# Designing a nanobody against a Sulfolobaceae PIN domain protein

Target, a PIN domain-containing protein from Sulfolobaceae: MRKKYVLDAGPLSLLFAGRKEIKKYFEEIYTGDAIIYMSEVNLAELLYIYILKKGKDVAIARHRYIRNSPIKVISPNERITENAALLKSKYSYLSLADAFLIATAKEVKGKVITTDEDIEKTKEVETIKIPLD

Starting nanobody: DVQLQESGGGLVQAGGSLRLSCAASGSFSDFKAQGWWRQAPGKEREFVARIYRDGSIRLADSVKGRFTISIDSAENTLALQMNRLKPEDTAVYYCFAFSSDFYWGQGTQVTVSS

Here is the predicted structure of the unmutated complex.
């Protein structure tokens, strides 16, 4: 059975910056040992950050890279949207994007890979915290 | 510099068989893992099969019972034996090898006609 992960913007930024801590999870995709999902919402968050910090051309290139990668980018369905709203109302400290991340992880029954401590604090899903160092 | 080259692709009728081969500039025994991915037109790449150095094998559910992955030590090639082919197996097939980095072939076309 393949492991399932759901990725937020932080770990993917670390991958593009050359950080090794995330690399093993992507290796597991190619060897067929894992599936990595990403919500369209968290992808938009990543691209927005790249537009601001690196410019539109870099963001477009990153977008094409992700769409051509084996990451499974998924849109929220009706159930994910409702669960995200419930999570946001229950945990006011979550951003809406964090709520969609957790709701997506519940839907695919995956573990969240994140650099953000706020996800783990909810205890709603199993979380793999990537250290910043 | 590792280079991978696929061969054995082509056109075959549904129910038929093909054997894909992948040759490397180095020995396949030097890699931790090797395998196959495929991509059909307009679809995302998908995993097909992988063999680890220790011989452990994984096959995608869609090909179990029909495909066999092996390393031919006499020819130093990675092979994918594809039996009972279906039109949905039509794709470009890419071999890969993994050590500290991933190496990929250029792909070979497999077309299965109904």

The site is a largely helical patch centred on the target's Glu27, Tyr30 and Thr31, with Lys23 on one side and the loop residues Gly32 and Asp33 on the other. At the start, the nanobody's CDR2 faces that loop, CDR3 lies along the helix, and framework aromatics cover Tyr30 and its neighbours. Numbering runs sequentially along each chain, not by an antibody scheme. Every structure and outcome here is computed, not measured, so rankings reflect predicted binding.

Trial 1. What happens on changing the nanobody's tyrosine 52 to lysine, arginine 58 to lysine and aspartate 101 to tryptophan? Result: The variant ranks far lower than the starting design. Originally, Tyr52 and Arg58 in CDR2 bond to the target's Asp33, and Asp101 in CDR3 pairs with its Lys23. The variant has no reliable placement, so no single change can be blamed.

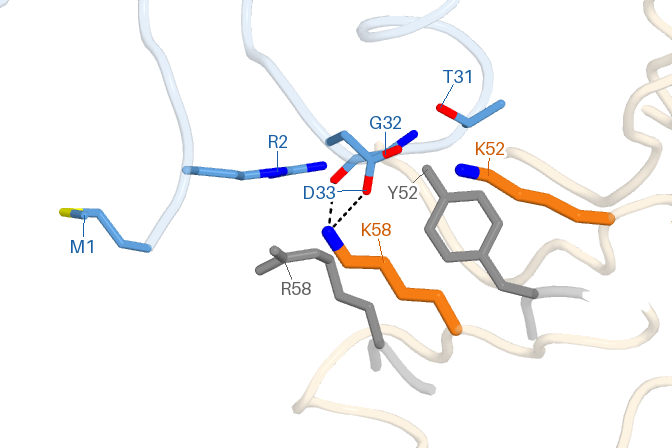
Arginine 58 to lysine and tyrosine 52 to lysine near the target's Thr31, Gly32 and Asp33, with old side chains gray, new ones orange and target residues blue. In every panel, a dashed line is a polar contact in that particular model; the text goes by what most predictions agree on, which may be fewer bonds.

Trial 2. How about arginine 58 to lysine, serine 100 to aspartate and aspartate 101 to tryptophan? Result: This also ranks far lower. Ser100's backbone and Asp101's side chain both hold the target's Lys23 in the starting design. Moving the acid one position along might preserve that pairing, but the model cannot settle on a complex.

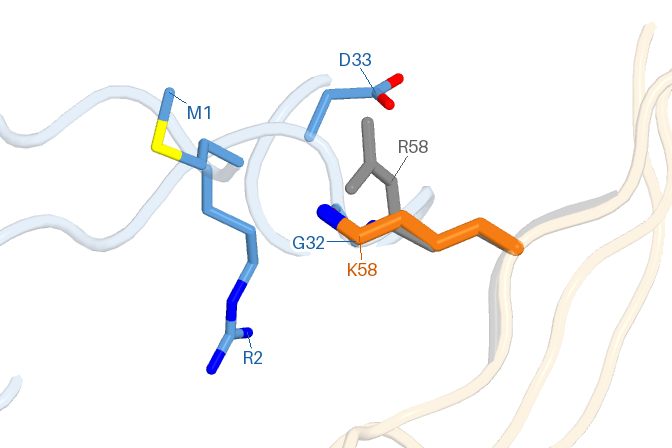
Arginine 58 to lysine beside the target's Arg2, Gly32 and Asp33.

Trial 3. What comes of arginine 50 to phenylalanine, tyrosine 52 to phenylalanine and serine 100 to tyrosine? Result: The ranking is far lower, and the docking is uncertain. Phenylalanine can supply neither Arg50's salt bridge nor Tyr52's hydrogen bond to the target's Asp33, which may leave that acid short of partners.

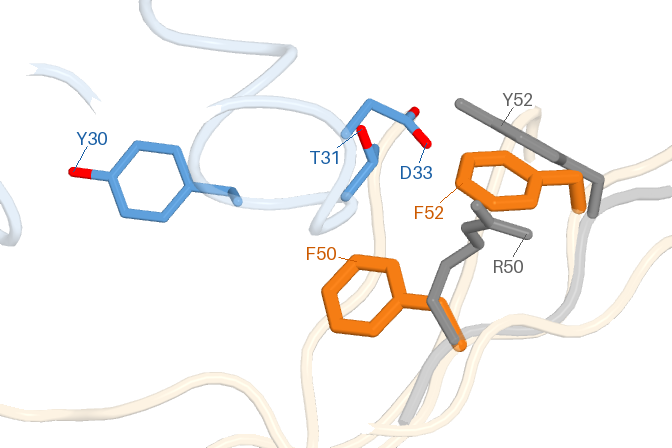
Tyrosine 52 and arginine 50, each to phenylalanine, near the target's Tyr30, Thr31 and Asp33.

Trial 4. Within CDR3, what about phenylalanine 96 to lysine, serine 100 to arginine and phenylalanine 102 to histidine? Result: It ranks far below the starting design. Phe102 lies against the target's Glu27, Tyr30 and Thr31, while Phe96 only grazes the last two. Polar replacements plausibly suit this surface less well, though there is no dependable structure to check.

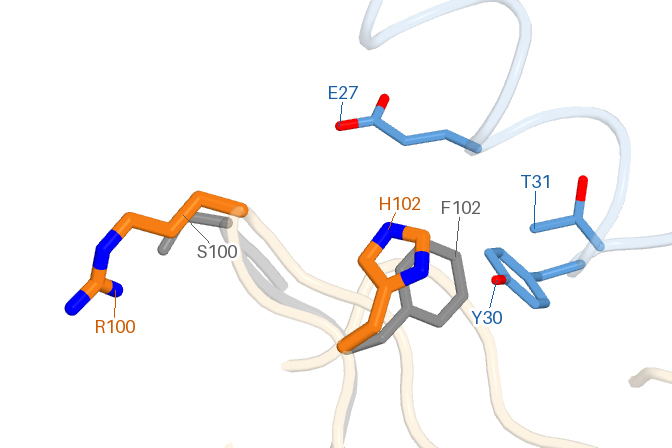
Serine 100 to arginine and phenylalanine 102 to histidine by the target's Glu27, Tyr30 and Thr31.

Trial 5. Where do arginine 58 to asparagine, aspartate 101 to tyrosine and phenylalanine 102 to glutamate leave the design? Result: It ranks far lower, with no clear binding mode. The charges that paired with the target's Asp33 and Lys23 are gone, and an acid near its Glu27 could add repulsion.

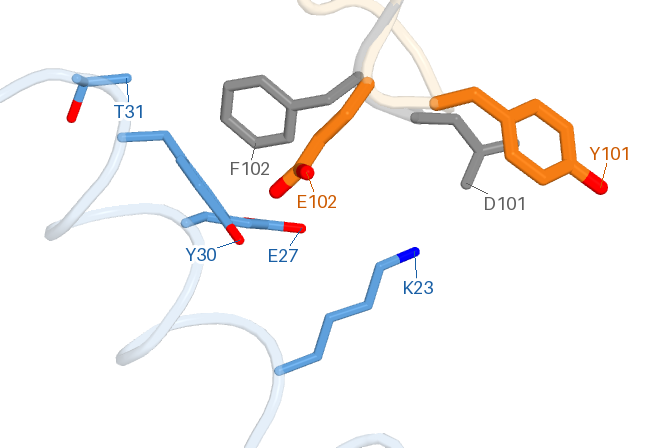
Phenylalanine 102 to glutamate and aspartate 101 to tyrosine near the target's Lys23, Glu27 and Tyr30.

Trial 6. What follows from arginine 50 to asparagine, phenylalanine 96 to tyrosine and phenylalanine 98 to glutamine? Result: Again the variant ranks far lower. Asparagine lacks the reach and charge Arg50 offers the target's Asp33, and glutamine removes the ring resting on its Glu27. Either could matter, but the predicted arrangement is too doubtful to tell.

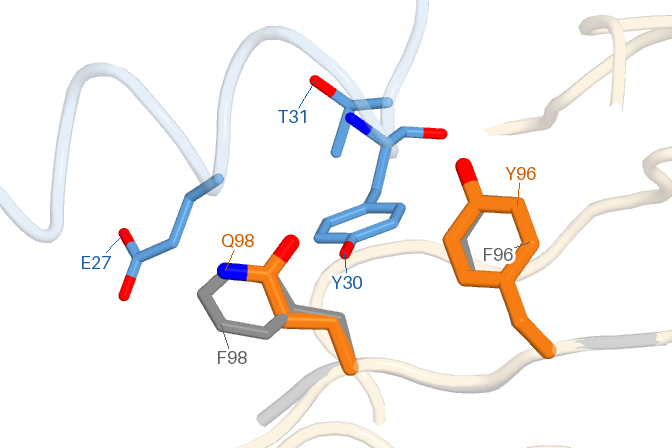
Phenylalanine 98 to glutamine and phenylalanine 96 to tyrosine beside the target's Glu27, Tyr30 and Thr31.

Trial 7. How do tyrosine 52 to lysine, arginine 58 to lysine and phenylalanine 98 to isoleucine fare? Result: The variant ranks higher and becomes the best design so far, carrying all three changes forward. Lys52 makes a salt bridge to the target's Asp33 where tyrosine made a hydrogen bond, and Lys58 keeps arginine's links to Gly32 and Asp33. Ile98 reaches the target's Tyr30 as well as Glu27. Elsewhere, the nanobody's Lys32 pairs with Glu27, Phe96 settles on Tyr30 and Phe102 shifts from Thr31 toward Lys23, while Trp37 leaves Ile29. Both new lysines also appear in trial 1, so their value seems to depend on the accompanying changes.

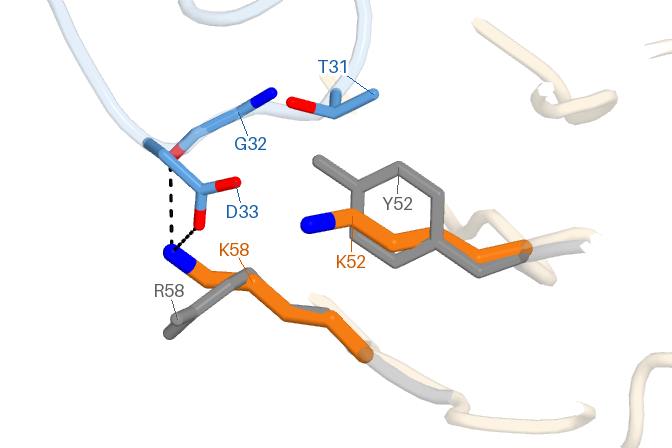
Arginine 58 and tyrosine 52, each to lysine, at the target's Thr31, Gly32 and Asp33.

Trial 8. What about lysine 58 to glycine, phenylalanine 96 to glutamate and aspartate 101 to glycine? Result: This ranks far lower than the best design so far, and cannot be placed with confidence. Asp101 by now only brushes the target's Lys23, so the likelier costs are Lys58's salt bridge to Asp33 and Phe96's packing on Tyr30.

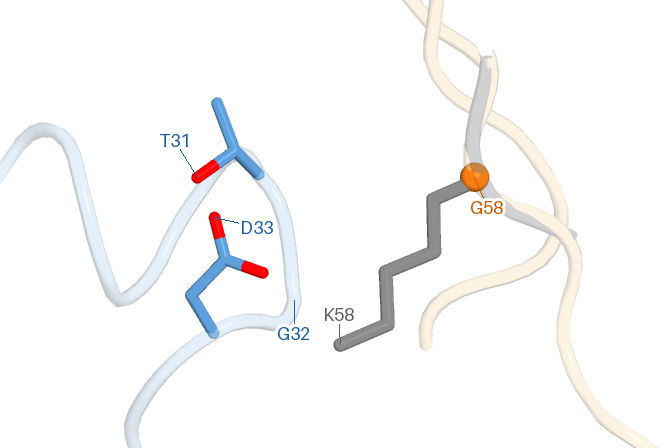
Lysine 58 to glycine near the target's Thr31, Gly32 and Asp33.

Trial 9. What is the effect of lysine 52 to leucine, isoleucine 98 to threonine and serine 99 to proline? Result: The design ranks far lower. Leu52 loses the salt bridge to the target's Asp33, and the smaller Thr98 loses Tyr30 and hardly meets Glu27. Proline, which has no backbone NH, gives up Ser99's backbone hydrogen bond to Lys23. The nanobody's Phe102 also lifts off Lys23 and Glu27, suggesting a broadly loosened CDR3.

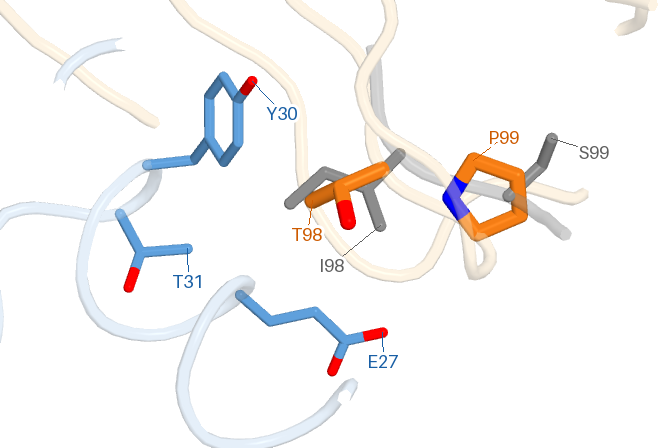
Isoleucine 98 to threonine and serine 99 to proline beside the target's Glu27, Tyr30 and Thr31.

Trial 10. And lysine 58 to histidine, phenylalanine 96 to tyrosine and serine 99 to glutamate? Result: A far lower ranking follows, without a trustworthy complex. Histidine is shorter than lysine and mostly neutral, so it is probably a poorer partner for the target's Asp33. The changes facing its Tyr30 and Lys23 may contribute too.

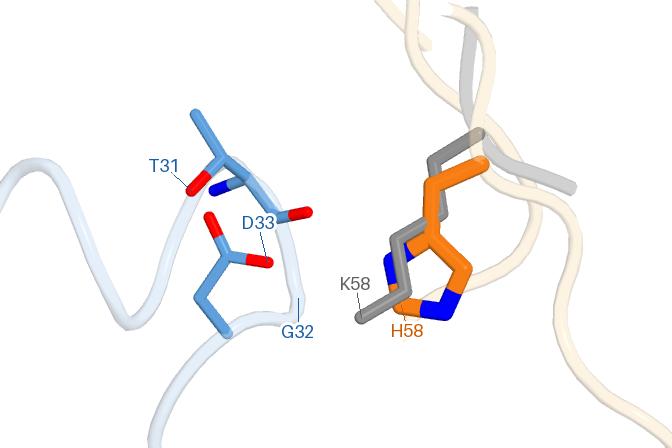
Lysine 58 to histidine by the target's Thr31, Gly32 and Asp33.

Trial 11. What do glutamine 34 to valine, serine 99 to alanine and aspartate 101 to tryptophan bring? Result: This version ranks higher, and with all three changes it is now the best design so far. Trp101 packs on the target's Leu15, whereas aspartate only skimmed Lys23. Ala99 retains the backbone bond to Lys23, and position 34 in CDR1 has no consistent target contact before or after. The added hydrophobic contact is a plausible cause, but it is not isolated, and the same tryptophan features in the low-ranking trials 1 and 2.

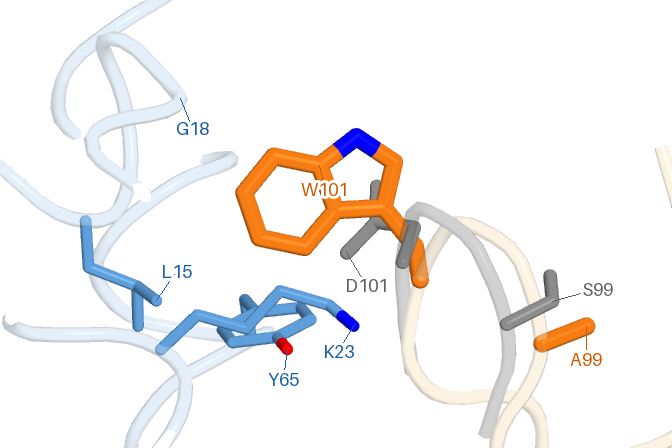
Aspartate 101 to tryptophan and serine 99 to alanine near the target's Leu15, Lys23 and Tyr65.

Trial 12. How does the design respond to arginine 50 to valine, phenylalanine 96 to tyrosine and phenylalanine 102 to tryptophan? Result: It ranks far lower. Val50 still touches the target's Thr31 but loses the bonds to that residue's backbone and to Asp33. Tyr96 gains a hydrogen bond to Tyr30's backbone, and Trp102 trades Lys23 and Glu27 for Leu15. Meanwhile the nanobody's Trp37 loses its hold on Tyr30, and Ala99 its bond to Lys23. The new contacts apparently do not repay these losses.

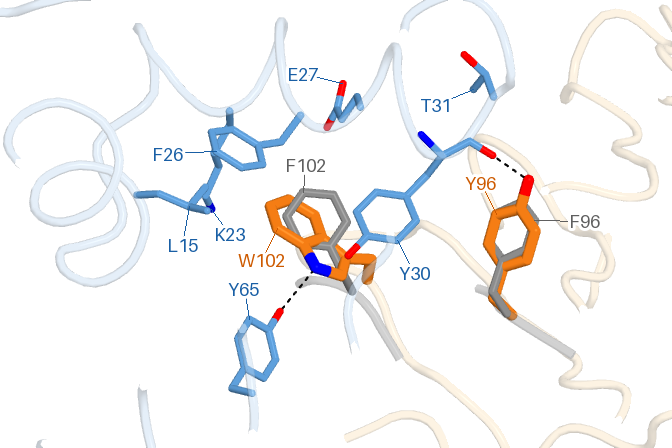
Phenylalanine 102 to tryptophan and phenylalanine 96 to tyrosine among the target's Leu15, Phe26, Glu27 and Tyr30.

Trial 13. What happens with alanine 33 to lysine, arginine 50 to leucine and lysine 58 to leucine? Result: The variant ranks far lower and finds no convincing position. The nanobody's Ala33 makes only slight contact with the target's Thr31. The leucines seem the likelier cause, since they cannot reproduce the salt bridges to Asp33 or the side-chain bonds to the Thr31 and Gly32 backbone.

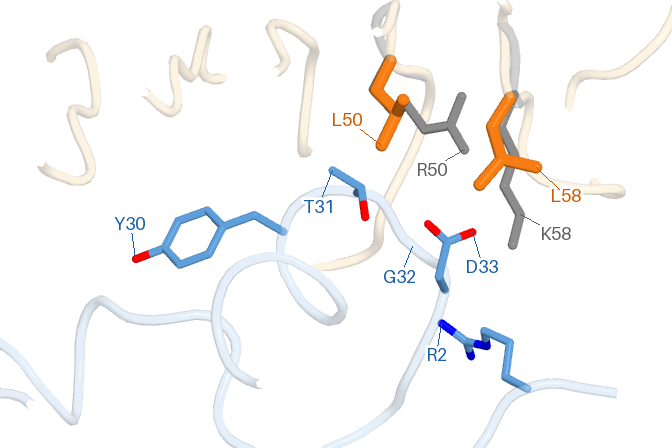
Lysine 58 and arginine 50, each to leucine, near the target's Thr31, Gly32 and Asp33.

Trial 14. What of phenylalanine 31 to leucine, alanine 99 to serine and serine 100 to aspartate? Result: It ranks about level with the best design so far, which stays in place. The nanobody's position 31 makes no lasting contact, 99 still bonds to the target's Lys23 through its backbone, and 100 remains at the fringe of Lys23. These side chains appear to matter little here.

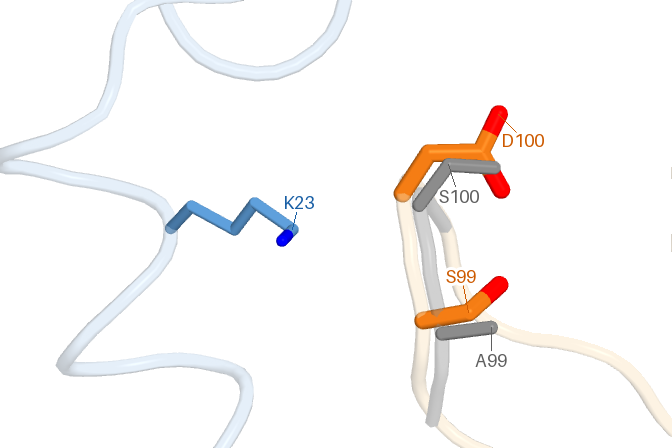
Alanine 99 to serine and serine 100 to aspartate beside the target's Lys23.

Trial 15. Where do lysine 52 to isoleucine, isoleucine 98 to leucine and serine 100 to phenylalanine lead? Result: The ranking is far lower, and the binding geometry is unresolved. Isoleucine cannot replace Lys52's salt bridge to the target's Asp33. Leucine's different branching may also fit Glu27 and Tyr30 less well, and position 100 becomes much bulkier near Lys23.

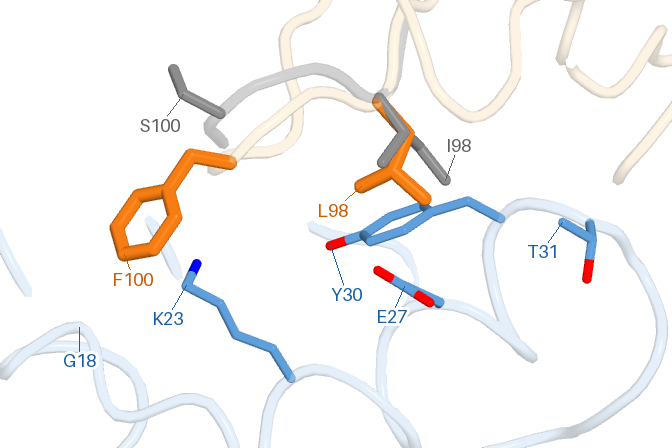
Isoleucine 98 to leucine and serine 100 to phenylalanine near the target's Lys23, Glu27 and Tyr30.

Trial 16. What results from lysine 32 to arginine, lysine 52 to serine and isoleucine 98 to tyrosine? Result: This ranks far lower, with no credible docking. Arginine keeps the charge that pairs with the target's Glu27, but serine removes one facing Asp33, and tyrosine may crowd the spot Ile98 fills against Glu27 and Tyr30.

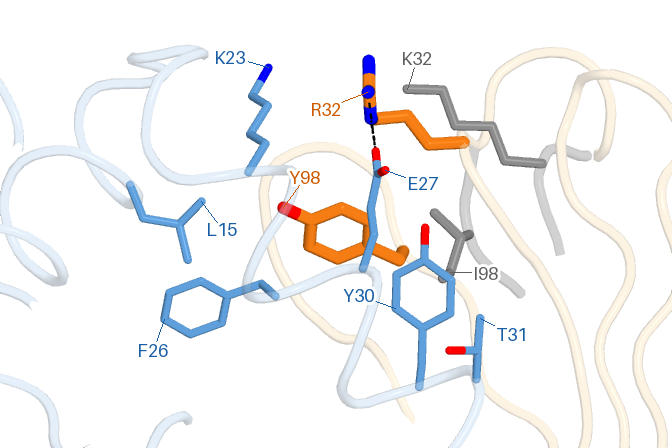
Isoleucine 98 to tyrosine and lysine 32 to arginine by the target's Lys23, Glu27 and Tyr30.

The best design overall comes from trial 11 and includes the changes of trial 7. It ranks far higher than the start, and its predicted interface is moderately confident.

Final nanobody: DVQLQESGGGLVQAGGSLRLSCAASGSFSDFKAVGWWRQAPGKEREFVARIKRDGSIKLADSVKGRFTISIDSAENTLALQMNRLKPEDTAVYYCFAIASWFYWGQGTQVTVSS

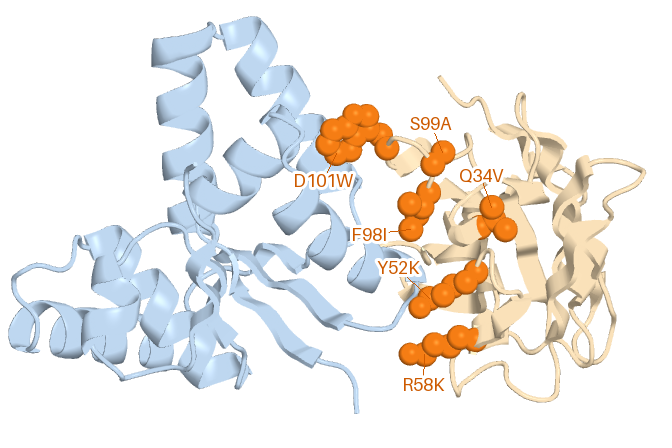
The whole final complex, with the target pale blue, the nanobody pale orange and side chains that differ from the start as orange spheres.

So what does this target want from a binder? The predictions favor long, positively charged side chains around its Asp33: the nanobody's Arg50, Lys52 and Lys58, which also contact Thr31 or Gly32. They favor hydrophobic cover for the target's Tyr30 from Phe96, Ile98 and Phe102, alongside the framework's Trp37 and Trp104. At the edges, the preferred design has Trp101 on the target's Leu15, Lys32 paired with Glu27, and alanine at 99 bonding to Lys23 through its backbone, as serine also can. Its unchanged framework adds Phe47 on the target's Thr31 and Gly32, Glu44 pairing with Lys72, and Arg45 bonding to Asn68's backbone.

The predictions disfavor variants that put neutral residues in place of those CDR2 charges, polar or larger residues at 96, 98 or 102, or proline at 99. Because every trial combines changes, these preferences are inferred from patterns, and a residue favored in one combination can rank poorly in another.